Tuning an antibody against a Rieske protein

The starting design is an antibody Fv modelled against a Rieske (2Fe-2S) protein from Phycisphaerae. Every structure and binding outcome here comes from prediction, with nothing measured in an assay.

Target: MAWTSLCELNELNEGEGKYVEIGGFKLALFLHQGAVYTMDNYCPHAGGNLAAGWVHEGCAVCPWHAWPFRLDNGELRDSPGCKVTTYKTRVFKMEGKPELVQAELPMY

Starting design: VH: EVQLQESGPSLVKPSQTLSLTCSVTGDSSKYNLWSWIRKFPGNKLEYMGYIFDDGGTYYHPSLKSRISITRDTSKNQYYLQLNSVTTEDTATYYCARRALEYWGQGTSVTVSS VL: DIVLTQSPATLSVTPGDSVSLSCRASQSIYEFLHWYQQKSHESPRLLIKYASTLLSGIPSRFSGSGSGTDFTLSINSVETEDFGMYFCQQAKGRLATFGGGTKLEIK

Predicted structure:
């Protein structure tokens, strides 16, 4: 596991997703109430693009069929047993540089 | 099988409000998100906006001041209102699921005096 | 914001010809592009999702390729039922946008 830079924090907007491809990972990033979240991009229901979705009531909502996945753990709200993989996410600060969104990804 | 059917007037006068209904059948989904799209003469498609079942909406920025999408979940119906129409709003109007994999048949609307 | 440019606007062919339709995006949309067919008097029909994934029930003569900004829909050996309009649609953003369409017509 290694911390990998995904984007600058200023590229994220509250309640919107952003797609990032890195190291063979296809990821959806979300900003919600000052916290950043990272999950696998494709909805397990029908393969919807989660990064094109939005945040509603603490969930990433898939734009295809509106399936809501909790940002904190990736579980489908109200229906246990369906889950999107999430990754530990942080904001990394360096003096004089833009803040970075990083996720802890398995290195290959 | 999910089926969608648009209904409403085929002729609307300029400055009036265009009101259309989308009736949905065969949907057993726990979560729903429905869209309105229109096709202008000349085959230009425009995504107008969508509604989530909790009432949340998202609209095309160029329509934001004139559009309203609402729902009646007890009837499984979704509504489009477009205010202050002009002849430039003449189009075929479709309802569809947000992912655009299920479309209604479309309803032709002419805006003319 | 994201503009899709389809070319050519019209493509006249004889049944049996193979054709390619182009869609170019104004910025990278990765693989988030869908292709639709709309025949006369019908609703649009989703053919291909995410640039290259053919939907169930769509004939194998249809295929899609490309990523980033340049995308192609190919029809190997056009059949008479294939004539009509073809649209690309970007699925990267919350607001879907469509290309201007390519009309495939009989020569």
């Amino acid at each position: 596991m290694a911390w990998t830079s995904l984007c600058e924090l200023n590229e994220l907007n509250e309640g919107e997703g952003k797609y990032v491809e890195i190291g063979g990972f296809k990821l959806a990033l979300f900003l919600h109430q000052g916290a950043v979240y990272t999950m696998d991009n494709y909805c397990p229901h029908a393969g919807g693009n989660l990064a094109a979705g939005w945040v509603h009531e603490g969930c990433a909502v898939c734009p295809w069929h509106a399936w809501p996945f909790r940002l904190d753990n990736g579980e489908l709200r109200d229906s246990p047993g369906c889950k999107v993989t999430t990754y530990k996410t942080r904001v990394f600060k360096m003096e004089g540089k833009p803040e970075l969104v990083q996720a802890e990804l398995p290195m290959y | 099988e999910v089926q969608l059917q648009e209904s409403g007037p085929s002729l609307v006068k300029p400055s009036q409000t265009l009101s259309l209904t989308c009736s949905v059948t065969g949907d057993s989904s726990k979560y729903n998100l429905w869209s309105w799209i229109r096709k202008f003469p000349g085959n230009k498609l425009e995504y107008m906006g969508y509604i989530f079942d909790d009432g949340g909406t998202y609209y095309h920025p160029s329509l934001k001041s004139r559009i309203s999408i609402t729902r009646d979940t007890s009837k499984n119906q979704y509504y489009l209102q477009l205010n202050s129409v002009t002849t430039e709003d003449t189009a075929t109007y479709y309802c569809a699921r947000r992912a655009l994999e299920y479309w209604g048949q479309g309803t032709s609307v002419t805006v003319s005096s | 914001d994201i503009v899709l440019t389809q070319s050519p606007a019209t493509l006249s062919v004889t049944p049996g010809d193979s054709v390619s339709l182009s869609c170019r995006a104004s910025q990278s949309i990765y693989e988030f592009l869908h292709w639709y067919q709309q025949k006369s008097h019908e609703s649009p029909r989703l053919l291909i999702k995410y640039a290259s994934t053919l939907l169930s029930g769509i004939p194998s003569r249809f295929s899609g390729s490309g990523s980033g900004t340049d995308f192609t829909l190919s029809i190997n050996s056009v059949e008479t039922e294939d004539f009509g309009m073809y649209f690309c649609q970007q699925a990267k953003g919350r607001l879907a946008t469509f290309g201007g369409g390519t009309k495939l017509e009989i020569k």

Antibody residues carry H: or L: for the heavy or light chain and are numbered sequentially along each. Target residues have no prefix.

The heavy chain lies over Trp54, His56 and the stretch from Pro63 to Pro68. The light chain covers Tyr19, Tyr42 and Asn49, and both chains reach Trp64. Each mutant is compared with the reference, the best design so far, which at first is the starting one.

Q: What do L:Glu31→Asp and L:Phe32→Met do in CDR-L1?

A: The mutant scores far below the reference, with no reliable pose. L:Glu31 had a salt bridge to Lys26 and a hydrogen bond to Tyr42, while L:Phe32 rested against Tyr19, Tyr42 and Asn49. A shorter acid and a missing ring could each hurt.

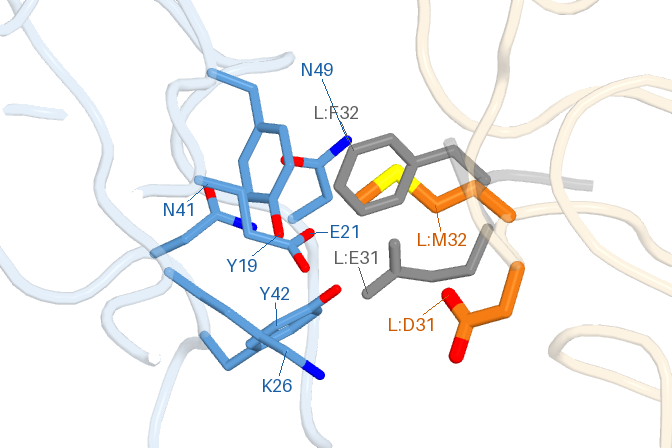
L:Glu31→Asp and L:Phe32→Met near Tyr19, Lys26, Tyr42 and Asn49, with old side chains gray, new ones orange and target residues blue. In every panel, a dashed line is a polar contact in that particular model; the text counts only contacts that most of the models share.

Q: What about L:Glu31→Tyr alone?

A: The modelled interaction gets weaker. Tyrosine lies against Lys26, but the salt bridge and hydrogen bond go, and L:Phe32 loses touch with Tyr42. Those bonds appear to be worth more than relief from the like charge of nearby Glu21.

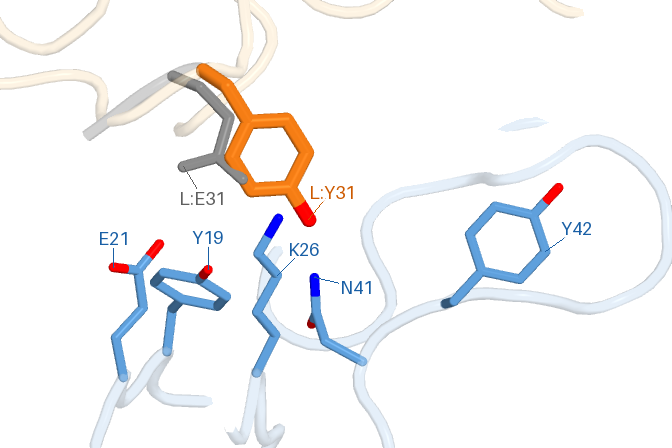
L:Glu31→Tyr beside Glu21, Lys26 and Tyr42.

Q: How does H:Asn32→Arg fare together with L:Phe32→Lys?

A: The calculation strongly disfavors the pair and cannot place the antibody with confidence. H:Asn32, in CDR-H1, only grazed His65 and Ala66. Arginine may crowd that spot, and charged lysine seems a poor replacement for a ring between two target tyrosines.

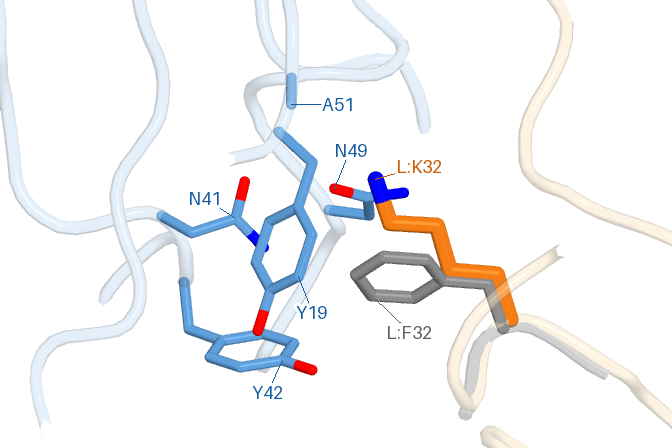
L:Phe32→Lys near Tyr19, Tyr42 and Asn49, with the mutant laid onto the earlier pose.

Q: Does L:Ser52→Thr in CDR-L2 matter?

A: It scores about level with the reference, which stays. Neither side chain makes steady contact with the target, so the extra methyl group probably has little to act on.

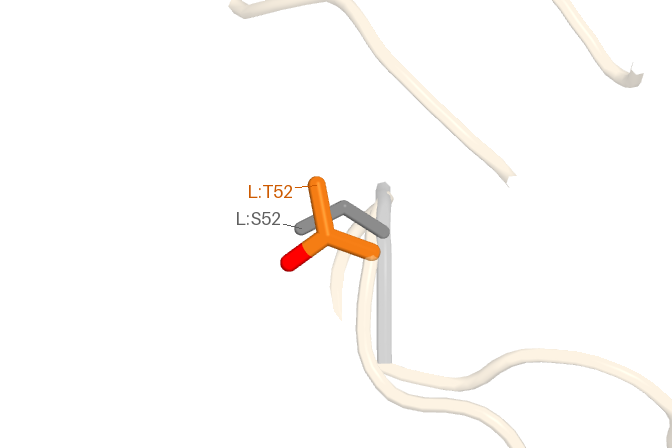
L:Ser52→Thr, with no target residue close enough to draw.

Q: What happens with H:Phe52→Met and H:Gly56→Ser in CDR-H2, plus H:Glu101→Met in CDR-H3?

A: This mutant outperforms the reference in silico and replaces it. H:Met52 keeps the ring's contact with Trp54 but not those with His56 and Ala66. H:Ser56 newly brushes His56, and H:Met101 gives up a hydrogen bond to His65 for a faint touch on Trp64. These contacts do not explain the gain, and no single substitution can be credited.

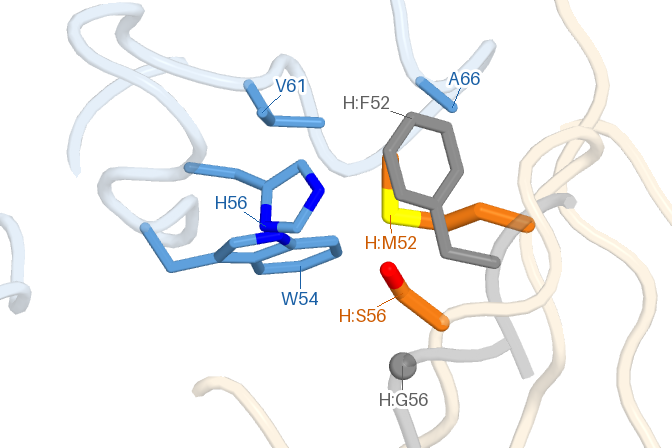
H:Phe52→Met and H:Gly56→Ser near Trp54, His56, Val61 and Ala66.

Q: How do H:Tyr31→Leu, L:Tyr30→Phe and L:Glu31→Asp work together?

A: The modelled interaction gets much weaker. H:Tyr31 lay against Trp67 and Pro68 and hydrogen-bonded to Asp78, whereas leucine only skims His65 through Trp67. L:Asp31 loses the Lys26 salt bridge and the Tyr42 hydrogen bond, probably through shorter reach. L:Phe30 still meets Tyr19, so the other two substitutions are likelier causes.

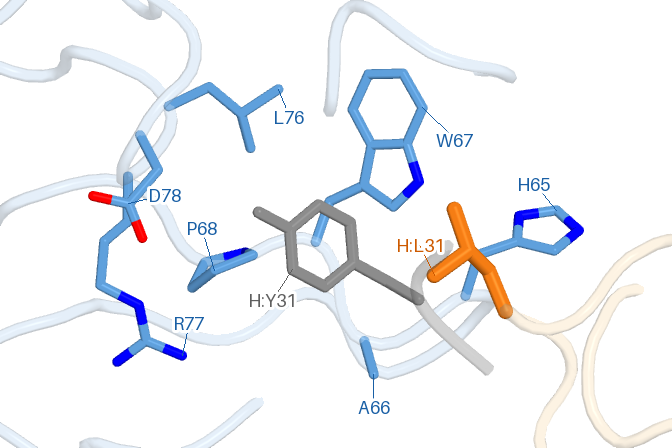
H:Tyr31→Leu near Ala66, Trp67, Pro68 and Asp78.

Q: And H:Ser56→Tyr with L:Tyr50→Ile in CDR-L2?

A: The pair is favored by the calculation and becomes the reference. H:Tyr56 settles against Trp54 and His56, and neighboring heavy-chain residues gain contacts. L:Ile50 hardly reaches Tyr42, abandoning tyrosine's packing there and on Asn49 and Trp64, along with its hydrogen bonds. The heavy-chain gain plausibly outweighs a light-chain loss.

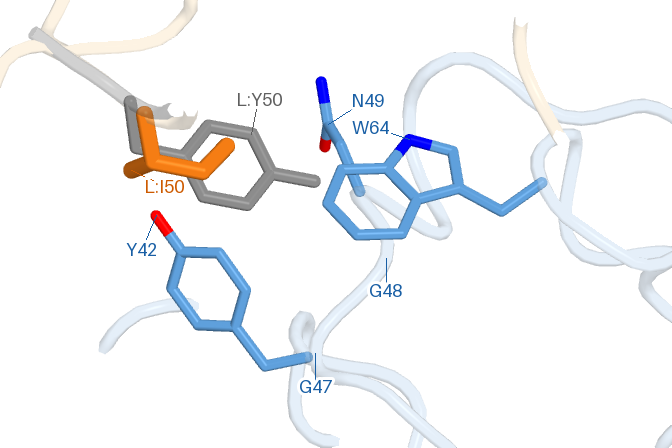
L:Tyr50→Ile near Tyr42, Gly47, Asn49 and Trp64.

Q: What does the framework substitution L:Lys49→Met do?

A: It underperforms badly in silico. Both side chains lie against Trp64, but only lysine donates a hydrogen bond to the Ala46 backbone. Losing that bond, or the positive charge itself, may account for the drop.

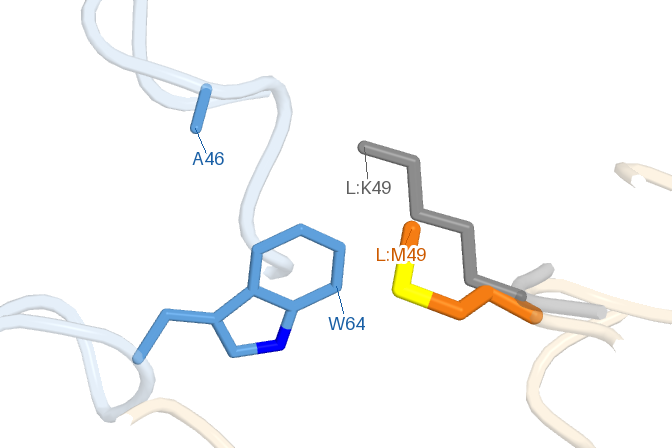
L:Lys49→Met beside Ala46 and Trp64.

Q: What follows from H:Tyr56→Thr?

A: The mutant scores below the reference. Threonine keeps His56 but no longer reaches Trp54, and new contacts elsewhere, including H:Arg98 with Pro63, do not compensate. This position seems to want a side chain broad enough to span both target rings.

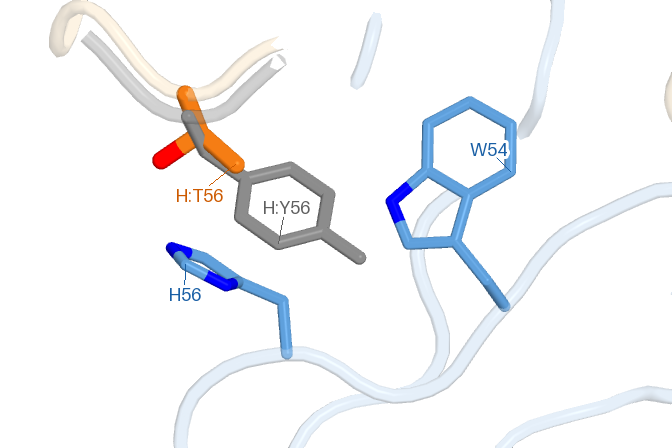
H:Tyr56→Thr beside Trp54 and His56.

Q: What about H:Tyr31→Ile and H:Asn32→Val, with L:Ala91→Ser in CDR-L3?

A: The trio is heavily disfavored, and no dependable pose emerges. H:Tyr31 had covered Ala66, Trp67 and Pro68 and bonded to the Arg77 backbone, so its removal is a plausible cause. H:Asn32 made only light contact, and L:Ala91 bonded to Asn49 through its backbone, but neither substitution can be cleared.

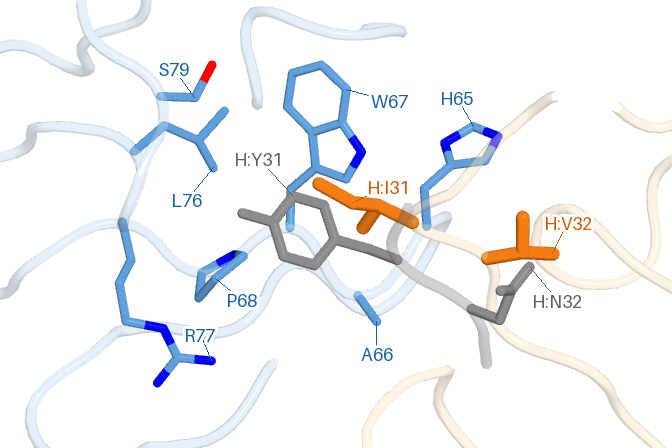
H:Tyr31→Ile and H:Asn32→Val near His65, Ala66, Trp67, Pro68 and Arg77.

Q: How does L:Tyr30→Asn compare?

A: It underperforms in silico. Asparagine still meets Tyr19, though a small amide presumably covers that ring less well than another aromatic does. Across the interface, H:Tyr31 also loses Ala66.

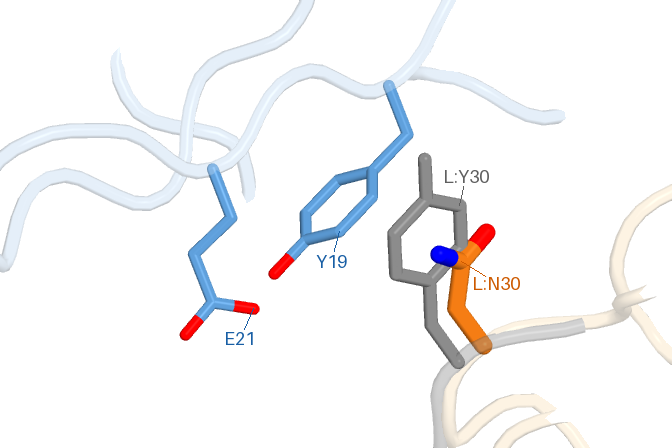
L:Tyr30→Asn beside Tyr19 and Glu21.

Q: What is the effect of H:Tyr50→Gly in CDR-H2?

A: The modelled interaction weakens sharply. Tyrosine leaned on Trp54, and glycine makes no lasting contact. Removing the ring probably leaves a gap beside the tryptophan and may loosen the antibody's own structure.

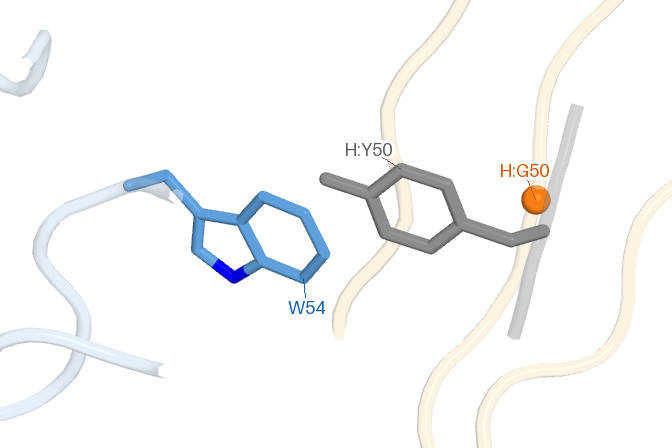
H:Tyr50→Gly beside Trp54.

Q: What comes of combining H:Tyr50→His, L:Phe32→Leu and L:Ile50→Trp?

A: The mutant scores far below the reference, and its placement is uncertain. It alters the ring against Trp54, removes the one against Tyr19, Tyr42 and Asn49, and adds bulk where isoleucine only grazed Tyr42. Any of these could be responsible.

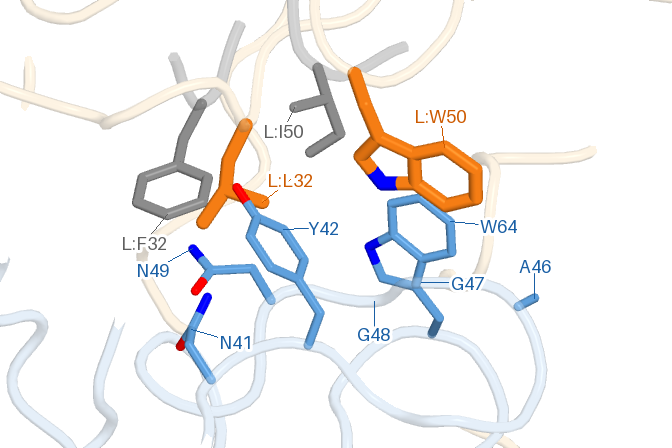
L:Phe32→Leu and L:Ile50→Trp near Tyr42, Asn49 and Trp64, with the mutant laid onto the earlier pose.

Q: What does H:Tyr31→Gln do by itself?

A: The calculation disfavors it. Glutamine just brushes Trp64 and His65, giving up the packing on Ala66 through Pro68 and the bond to Arg77. As with the leucine and isoleucine mutants, the result suggests that this patch prefers tyrosine's broad ring.

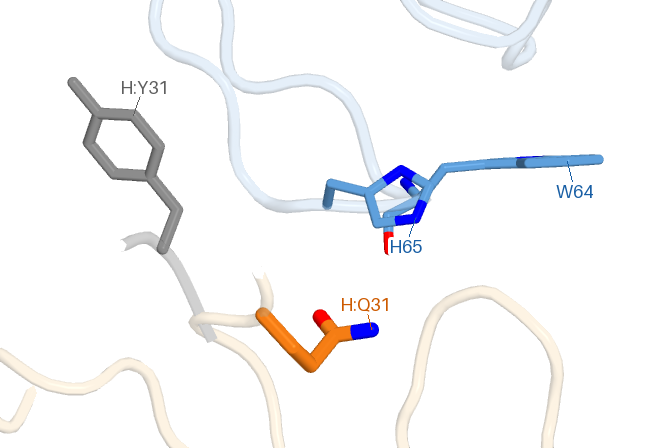
H:Tyr31→Gln near Trp64 and His65, with the old binder laid onto the new pose.

Q: What happens on reverting with L:Ile50→Tyr?

A: The modelled interaction gets stronger, making this the reference. Tyrosine again fits against Tyr42, Asn49 and Trp64 and hydrogen-bonds to the backbones of Gly47 and Asn49, although L:Lys49 loses its contacts. The earlier paired gain can therefore be traced to H:Tyr56, with isoleucine a cost carried along.

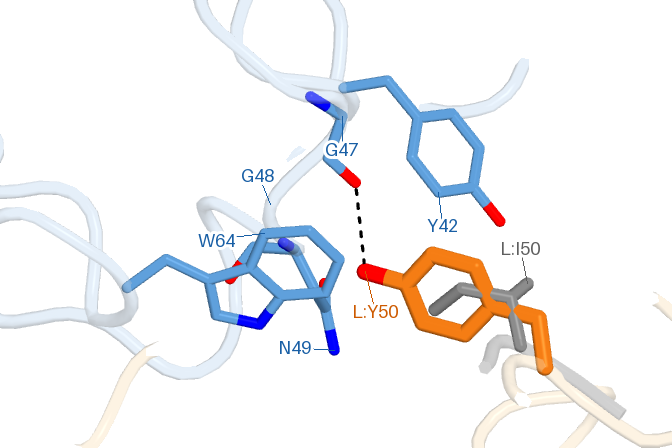
L:Ile50→Tyr near Tyr42, Gly47, Asn49 and Trp64.

Q: And reverting with H:Met52→Phe?

A: This mutant scores far below the reference. Methionine touched Trp54, His56 and Val61, while phenylalanine meets Trp54 and Ala66. H:Tyr56 also loses His56, and H:Arg98 loses its bond to the Pro63 backbone. A flexible side chain may share this space with H:Tyr56 more easily than a rigid ring.

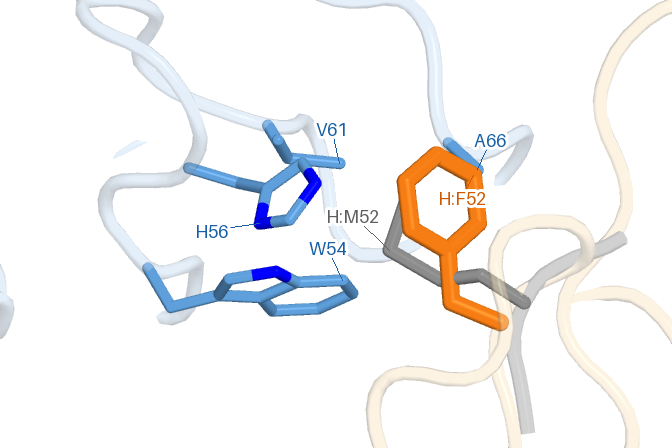
H:Met52→Phe near Trp54, His56, Val61 and Ala66.

The best design overall is the one with L:Tyr50 restored. It carries H:Phe52→Met, H:Gly56→Tyr and H:Glu101→Met, and it scores far above the start, with a confidently predicted interface.

Final design: VH: EVQLQESGPSLVKPSQTLSLTCSVTGDSSKYNLWSWIRKFPGNKLEYMGYIMDDGYTYYHPSLKSRISITRDTSKNQYYLQLNSVTTEDTATYYCARRALMYWGQGTSVTVSS VL: DIVLTQSPATLSVTPGDSVSLSCRASQSIYEFLHWYQQKSHESPRLLIKYASTLLSGIPSRFSGSGSGTDFTLSINSVETEDFGMYFCQQAKGRLATFGGGTKLEIK

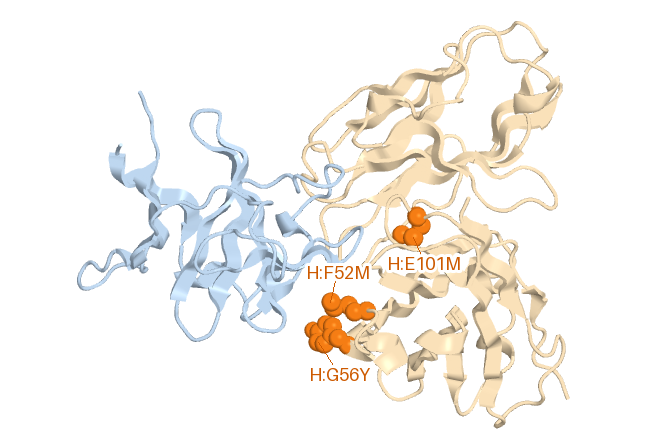
The final complex, with the target pale blue, the binder pale orange and side chains that differ from the start as orange spheres.

The predictions favor covering the target's Trp54 and His56 with tyrosines at H:50 and H:56 and a flexible methionine at H:52. They also favor tyrosine at H:31, against Ala66 through Pro68. H:Met101 was never tried alone, so its value is unknown.

On the light chain, they favor an aromatic at L:30 against Tyr19, glutamate at L:31 reaching Lys26 and Tyr42, and tyrosine at L:50 for both packing and hydrogen bonds to the target's backbone. L:Phe32 looks worth keeping, though it was only changed alongside other residues. Lysine is preferred to methionine at L:49, even though its contacts are absent from the final model.

The substitutions to avoid, by these calculations, are those that shrink the interface tyrosines, remove the acid at L:31 or put phenylalanine at H:52 beside H:Tyr56.